# A nanobody against an ABM domain protein from Burkholderiales

The target, an ABM domain-containing protein: MGTFEVPPAALDEVVALFRDRVVPAFSRHDGFLGYEAFTDRDSGCYVGLSFWASREALDASGDTAREARDEAAALGAVTVGTPRILALAFDSRLPLAGGG

The starting nanobody: QVQLAESGGGLVQAGGSLRLSCAASGRTFDVSAYGWFRQAPGKERDFVAGIWLSKNRKYYADSVKGRFTITRDNYKNTLYLQMDSLKPEDTAVYYCKGYISDDTTGTNTIVWGQGTLVTVSS

Predicted complex (target, then binder):
């Protein structure tokens, strides 16, 4: 999980950067499972969640993640805190095991 | 440690041109990206243009696309903003910003210049 403060004038381009360059670059790594991005235009916030099959796969993507931060910085995006490594606790969109 | 100094601001008539400079000194090899920001009276500082050095990729706010051009002179460690077709709404203090990626923390170290005033008269 990565969080950025993004200038209002750059927010659409930061979204496009991740969608069009960073996610394809991640998808070339073994173990990449997907990506979700969230924004708050009022505050200029961007939160990206990358999903990985293992910690080893996540760690192997480090150079790609660093390049993503560097390119986002050229758009004026500033990282907030350190990236968080989280385990999925649940996802309500996933089917529950058979009835009960 | 990186220091940034802007120059080239001034008064110009609408439709005119100006070129801003940002001289970088110190450990400039560590800088991964540069940007230009501006702050109009009563407004917050906002993005104008940026450059990602390793790929030489350039970015522009919609309000300046086609009118402003960011460039860099590697030998002089100087960043430029060429501003053409200036409008009164471009009046602002313009700031240069530098970014150094910190792989240990996953964050950027930020450096700002002092700013240079650009006034566009109608």
């Amino acid at each position: 999980m990565g969080t950025f403060e993004v200038p209002p004038a750059a927010l659409d381009e930061v979204v496009a950067l991740f969608r069009d360059r960073v996610v394809p670059a991640f998808s070339r790594h073994d173990g990449f499972l997907g990506y979700e991005a969230f924004t708050d235009r009022d505050s200029g916030c961007y939160v990206g969640l990358s999903f990985w099959a293992s910690r080893e796969a996540l760690d192997a993507s480090g150079d790609t993640a660093r390049e993503a931060r560097d390119e986002a910085a050229a758009l004026g995006a500033v990282t907030v805190g350190t990236p968080r490594i989280l385990a999925l606790a649940f996802d309500s969109r996933l089917p529950l095991a058979g009835g009960g | 440690q990186v220091q940034l100094a802007e120059s080239g601001g001034g008064l110009v008539q609408a439709g005119g041109s100006l070129r801003l400079s940002c001289a970088a000194s110190g450990r400039t090899f560590d800088v991964s990206a540069y940007g230009w920001f501006r702050q109009a009276p009563g407004k917050e500082r906002d993005f104008v243009a940026g450059i990602w050095l390793s790929k030489n990729r350039k970015y522009y706010a919609d309000s300046v696309k086609g009118r402003f051009t960011i460039t860099r002179d590697n030998y002089k460690n100087t960043l430029y903003l060429q501003m053409d077709s200036l409008k009164p709404e471009d009046t602002a203090v313009y700031y240069c910003k530098g970014y150094i990626s910190d792989d240990t923390t996953g964050t950027n170290t930020i450096v700002w210049g002092q700013g240079t005033l650009v006034t566009v008269s109608s």

Residues were numbered sequentially along each chain, without an antibody numbering scheme. The site on the target centred on a helical stretch from Arg66 to Leu75, with acidic Asp70 and Glu71 beside small Ala73 and Ala74. A loop from Gly76 to Pro83 followed it, and Pro7, Ala10, Glu13 and Arg21 also contributed.

Every structure and binding outcome here came from computation, and nothing was measured. Each candidate was made from the best design so far, called the reference, and its swaps were kept only if it displaced that design.

## 1. A33L and Y59G

The nanobody's Ala33, in CDR1, rested against the target's Ala74. Its Tyr59, in CDR2, hydrogen-bonded to the target's Glu71 and covered Ala74 and Leu75. Against the reference, the pair likely lost heavily on binding. No reliable complex emerged. Leucine may have crowded the helix, or glycine may have given up too much contact.

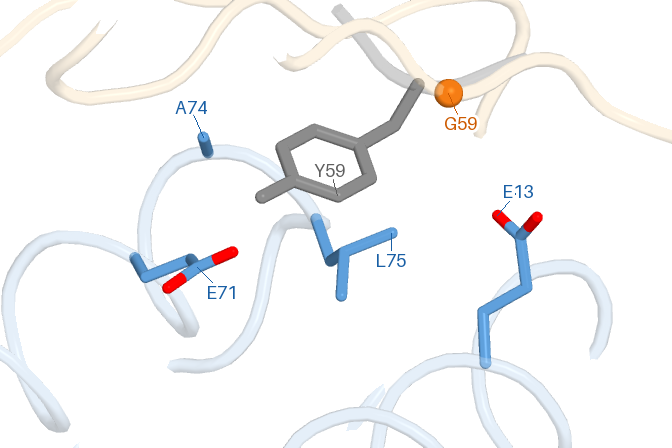
Y59G overlaid on the reference pose near Glu71, Ala74 and Leu75, with the old side chain gray, the new orange and target residues blue. In every panel, a dashed line is a polar contact in that particular model; some don't hold up in repeat predictions, and the text doesn't count them.

## 2. W52Y and N108Y

Trp52 of CDR2 lay across the target's Glu67, Asp70 and Glu71, while Asn108 of CDR3 grazed its Val78 and Thr79. These swaps were predicted to reduce affinity sharply relative to the reference. The model could not place the nanobody with confidence, and this candidate alone could not show which swap was responsible.

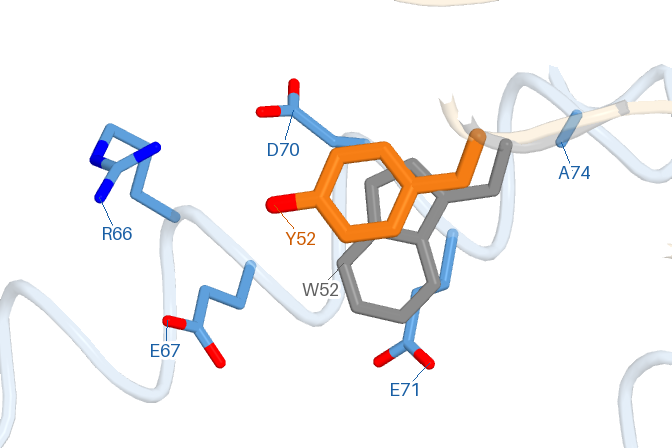
W52Y beside the target's Glu67, Asp70 and Glu71.

## 3. S101K

Ser101 of CDR3 hydrogen-bonded to the target's Asp70. The computed outcome for lysine was a large loss against the reference, with no dependable pose. Although its charge complemented aspartate, lysine was probably too long for the space, and the target's nearby Arg66 may have repelled it.

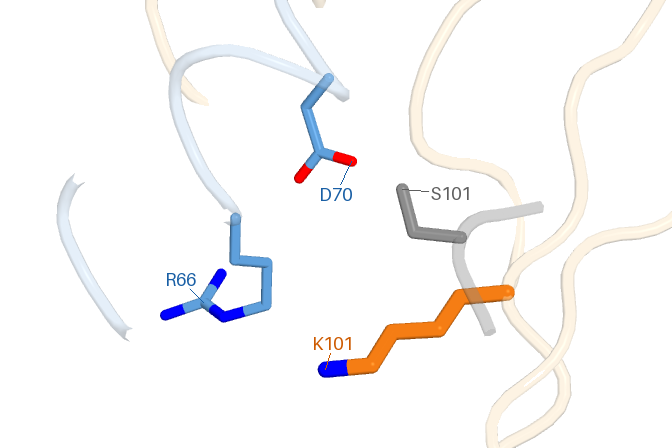
S101K overlaid on the reference pose near the target's Arg66 and Asp70.

## 4. S101H

Histidine next replaced the serine that bonded to the target's Asp70. Against the reference, it likely lost by a wide margin on binding. Its placement was uncertain. Histidine can also donate a hydrogen bond, so the bulk of its ring was the more plausible obstacle.

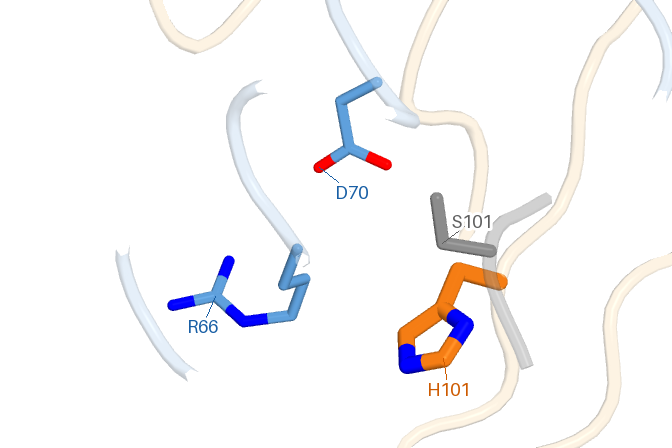
S101H overlaid on the reference pose near the target's Arg66 and Asp70.

## 5. G50Y and N108S

Gly50 of CDR2 only brushed the target's Ala74, and Asn108 of CDR3 lightly met its Val78 and Thr79. The pair was predicted to weaken binding greatly, and no trustworthy complex formed. A tyrosine ring may not have fitted where glycine approached the helix, though serine could also have contributed.

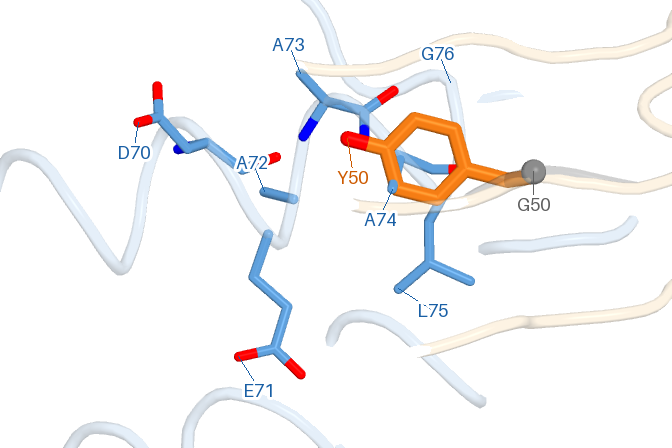
G50Y overlaid on the reference pose along the target's Asp70 to Gly76.

## 6. R57K and Y99W

Arg57 of CDR2 formed a salt bridge with the target's Glu71 while lying against the like-charged Arg21. Tyr99 of CDR3 leaned on the target's Ala73. The modelled outcome was a steep loss, without a settled pose. Both swaps kept the chemical class, which suggested that reach or shape mattered at one position at least.

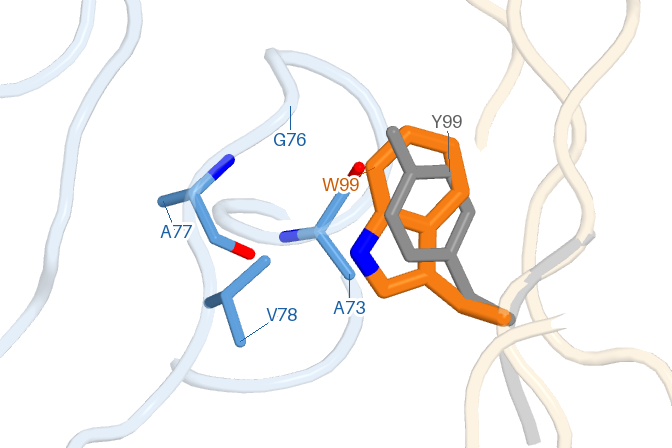
Y99W overlaid on the reference pose near the target's Ala73, Gly76 and Val78.

## 7. W52Y

This swap changed only the CDR2 tryptophan that spanned the target's Glu67, Asp70 and Glu71. Against the reference, it likely won on binding, and the candidate became the new reference.

Tyr52 stayed against the target's Asp70 and Glu71 but no longer lay on Glu67. A smaller ring with a polar tip may have suited this acidic surface, although the contacts did not explain the gain. The result also implicated N108Y in the loss of candidate 2.

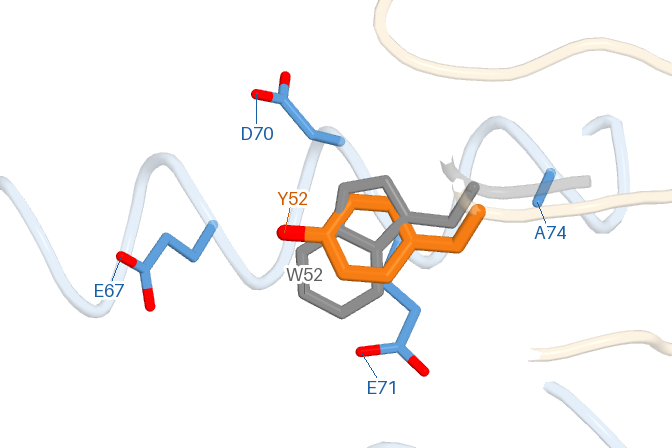
W52Y beside the target's Glu67, Asp70, Glu71 and Ala74.

## 8. Y52F and N108R

The nanobody's Tyr52 sat against the target's Asp70 and Glu71, and its Asn108 skimmed Thr79 in the target's loop. The swaps were predicted to reduce affinity severely, leaving no credible pose. The missing hydroxyl may have mattered, but every candidate that replaced Asn108 had fared badly, making arginine a suspect too.

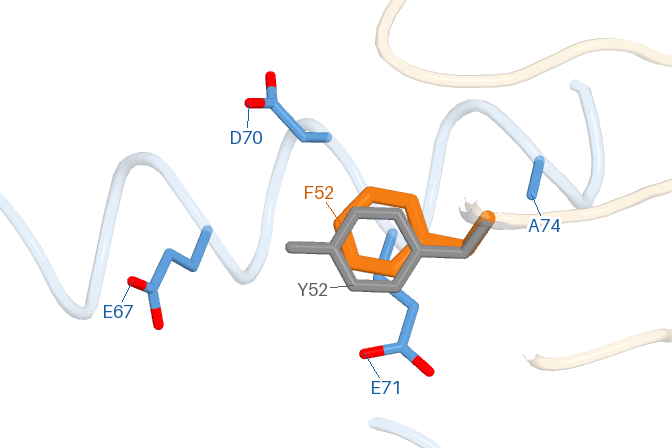
Y52F overlaid on the reference pose near the target's Asp70 and Glu71.

## 9. I51Y and R57Q

Ile51 of CDR2 made marginal contact with the target's Ala74, and Arg57 paired with its Glu71 beside Arg21. The predicted outcome was a large loss, with the binding mode unresolved. Glutamine would remove the repulsion but also the salt bridge, while a bulky tyrosine might have distorted CDR2.

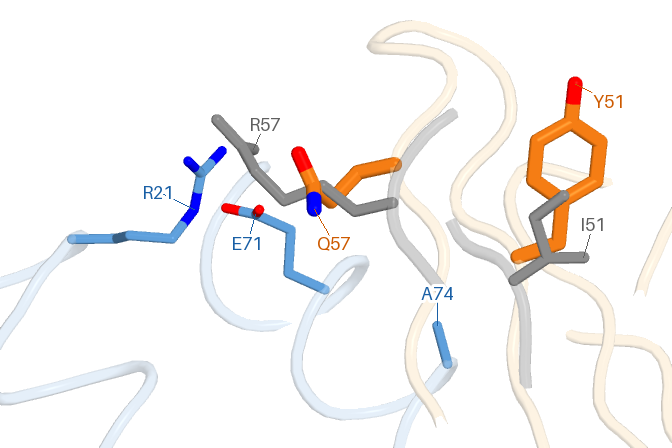
R57Q and I51Y near the target's Arg21, Glu71 and Ala74.

## 10. I51V and S101T

The nanobody's Ile51 was just within reach of the target's Ala74, and its Ser101 bonded to the target's Asp70. Against the reference, the pair likely lost badly on binding. No convincing complex resulted. Threonine kept the hydroxyl but added a methyl branch, consistent with crowding at 101, although it was not tested alone.

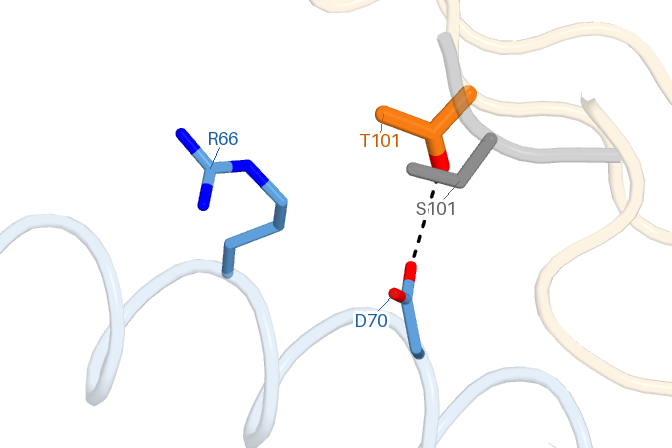
S101T beside the target's Arg66 and Asp70.

## 11. Y52V and Y99Q

The nanobody's Tyr52 met the target's Asp70 and Glu71, while its Tyr99 now contacted the target's Asp70 and Ala73. The swaps were predicted to cut affinity sharply, and the pose was unreliable. Removing both rings probably cost much of the flat surface that covered the helix.

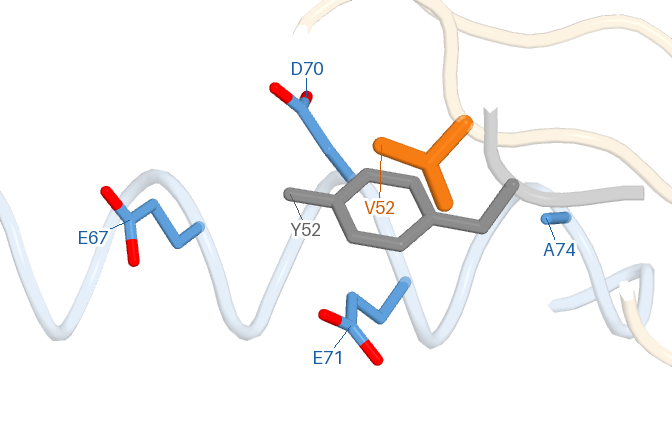
Y52V near the target's Asp70, Glu71 and Ala74.

## 12. A33K and D103S

The nanobody's Ala33 abutted the target's Ala74, and Asp103 of CDR3 lay along the target's Arg66. The computed outcome was a heavy loss, with no secure placement. Lysine, like leucine earlier, may have been too large at 33, while serine removed a negative charge beside an arginine.

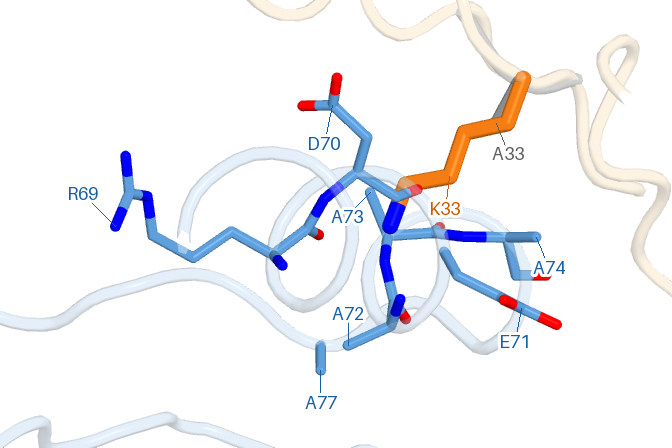
A33K overlaid on the reference pose near the target's Asp70, Ala73 and Ala74.

## 13. S32N

Ser32 of CDR1 nestled against the target's Asp70. Against the reference, asparagine likely lost by far on binding. The model found no firm pose. Since both side chains are neutral and polar, the larger amide had probably outgrown the space.

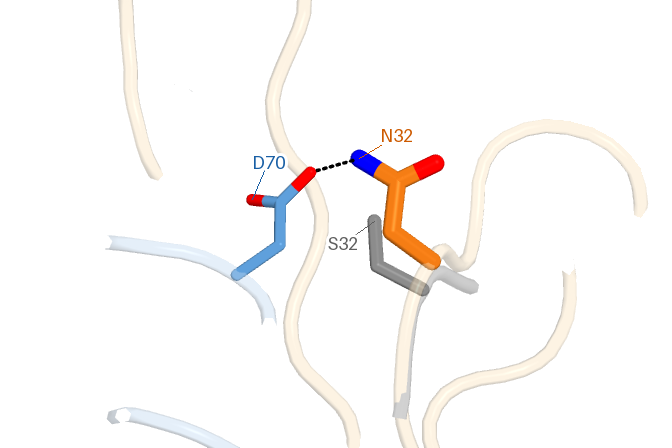
S32N beside the target's Asp70.

## 14. Y52R and Y99E

The nanobody's Tyr52 and Tyr99 both bordered the target's Asp70, the former also meeting Glu71 and the latter Ala73. The charged replacements were predicted to reduce affinity greatly, and gave no dependable complex. Arginine might have complemented the acidic helix, but glutamate could have been repelled, and both rings were gone.

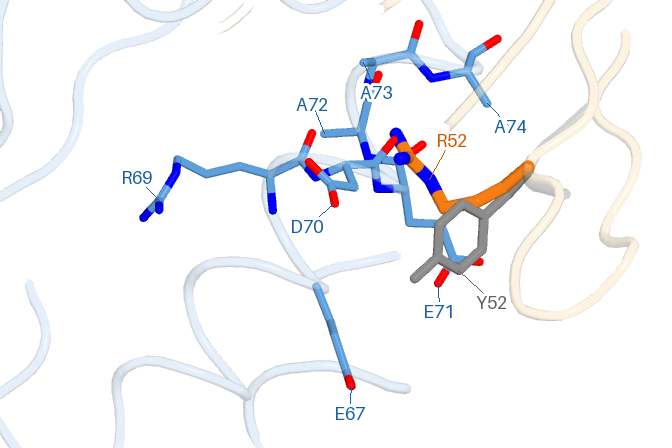
Y52R overlaid on the reference pose near the target's Glu67, Asp70 and Glu71.

## 15. S101H

Histidine again replaced the serine bonded to the target's Asp70, now with Tyr52 in the nanobody. The predicted outcome was a large loss, once more without a reliable pose. The smaller ring at 52 had apparently made no room at 101.

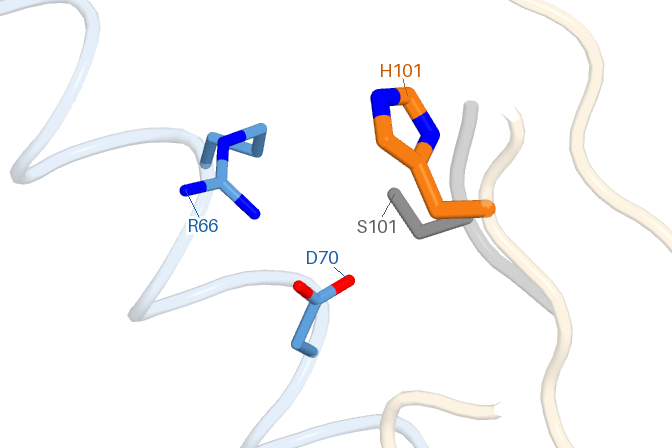
S101H beside the target's Arg66 and Asp70.

## 16. S101G and I110E

In CDR3, Ser101 hydrogen-bonded to the target's Asp70, and Ile110 pressed against its Val78. Against the reference, the pair likely won on binding, and both swaps were carried forward.

Gly101 only grazed the target's Arg69 and Asp70, as Glu110 did its Val78. The nanobody's Tyr99 left the target's Asp70, reached Gly76 and hydrogen-bonded to the backbone of Ala73. Arg57 settled against the target's Glu71, while framework Phe37 and Phe47 lost contact with its Gly76 and Ala9, respectively. Glycine may have let CDR3 reseat, though neither swap could be credited alone. The serine's hydrogen bond had proved dispensable in this combination.

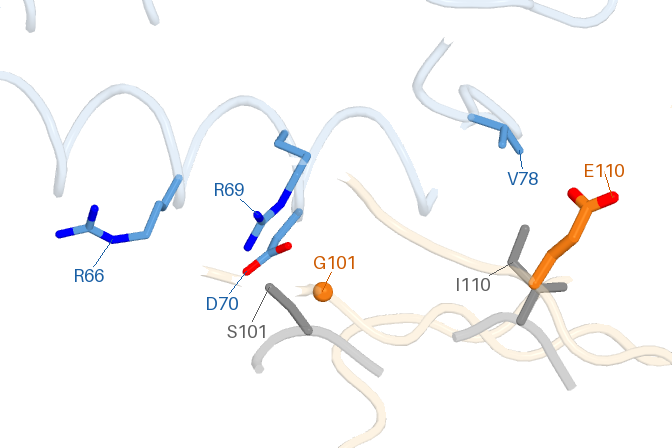
S101G and I110E near the target's Arg69, Asp70 and Val78.

## 17. Y59R and D103L

The nanobody's Tyr59 bonded to the target's Glu71 and covered Ala74 and Leu75. Its Asp103 lay against the target's Arg66 and now formed a salt bridge with Arg69. The swaps were predicted to reduce affinity steeply, and no credible pose remained. Arginine probably matched the nonpolar patch poorly, and leucine could not supply the salt bridge.

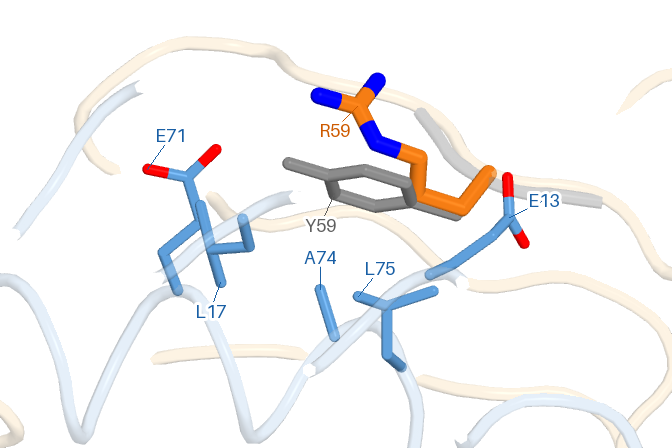
Y59R overlaid on the reference pose near the target's Glu71, Ala74 and Leu75.

## 18. I51V and K97L

Ile51 of CDR2 brushed the target's Ala74, and Lys97, at the base of CDR3, skirted its Gly76 and Val78. The predicted outcome against the reference was a gain, and both swaps were kept.

Val51 retained the faint contact, while Leu97 had no persistent partner on the target. The nanobody's Phe37 regained the target's Gly76, and Glu110 closed on its Val78. Meanwhile Tyr99 lost its bond to the target's Ala73 backbone, and Arg57 and Asn108 eased away from the target's Glu71 and Thr79, respectively. The contacts offered no clear explanation, so the benefit may have been indirect. Tolerance of valine here made S101T the likelier cause of the loss in candidate 10.

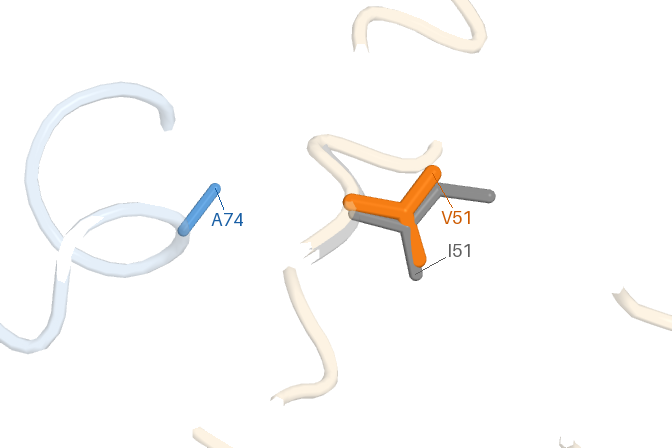
I51V beside the target's Ala74.

## The resulting design

Candidate 18 was the best overall, carrying I51V, W52Y, K97L, S101G and I110E. It was predicted to bind far better than the starting nanobody, with a confidently modelled interface.

Its sequence: QVQLAESGGGLVQAGGSLRLSCAASGRTFDVSAYGWFRQAPGKERDFVAGVYLSKNRKYYADSVKGRFTITRDNYKNTLYLQMDSLKPEDTAVYYCLGYIGDDTTGTNTEVWGQGTLVTVSS

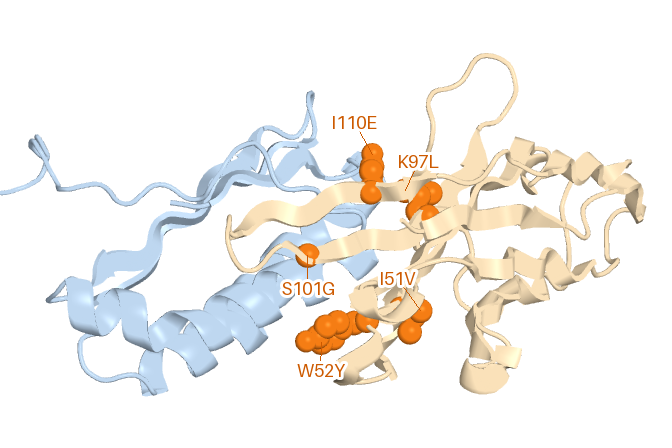
The whole final complex, with the target pale blue, the nanobody pale orange and the changed side chains as orange spheres.

## What the predictions favored

The predictions favored aromatic cover along the target's helix: Tyr52 on Asp70 and Glu71, Tyr59 on Glu71, Ala74 and Leu75, and Tyr99 from Ala73 to Val78. Framework Phe37 and Phe47, never varied, covered the target's Pro7 and its neighbors. Opposite charges flanked these rings, with the nanobody's Arg57 paired to the target's Glu71 and its Asp103 to the target's Arg69.

CDR3 also gripped through hydrogen bonds. The backbones of Asp102 and Thr107 bonded to the target's Arg69, and Asn108 bonded to its Ala77 and Thr79, which argued for keeping that amide.

Close to the helix, the predictions favored small nanobody side chains: serine at 32, alanine at 33, and glycine at 50 and 101. They disfavored added bulk there, even with a complementary charge, and disfavored replacing the rings or salt-bridge partners. The evidence was firmest at 32, 52 and 101, where swaps were tested alone, and the other preferences rested on paired swaps and modelled contacts.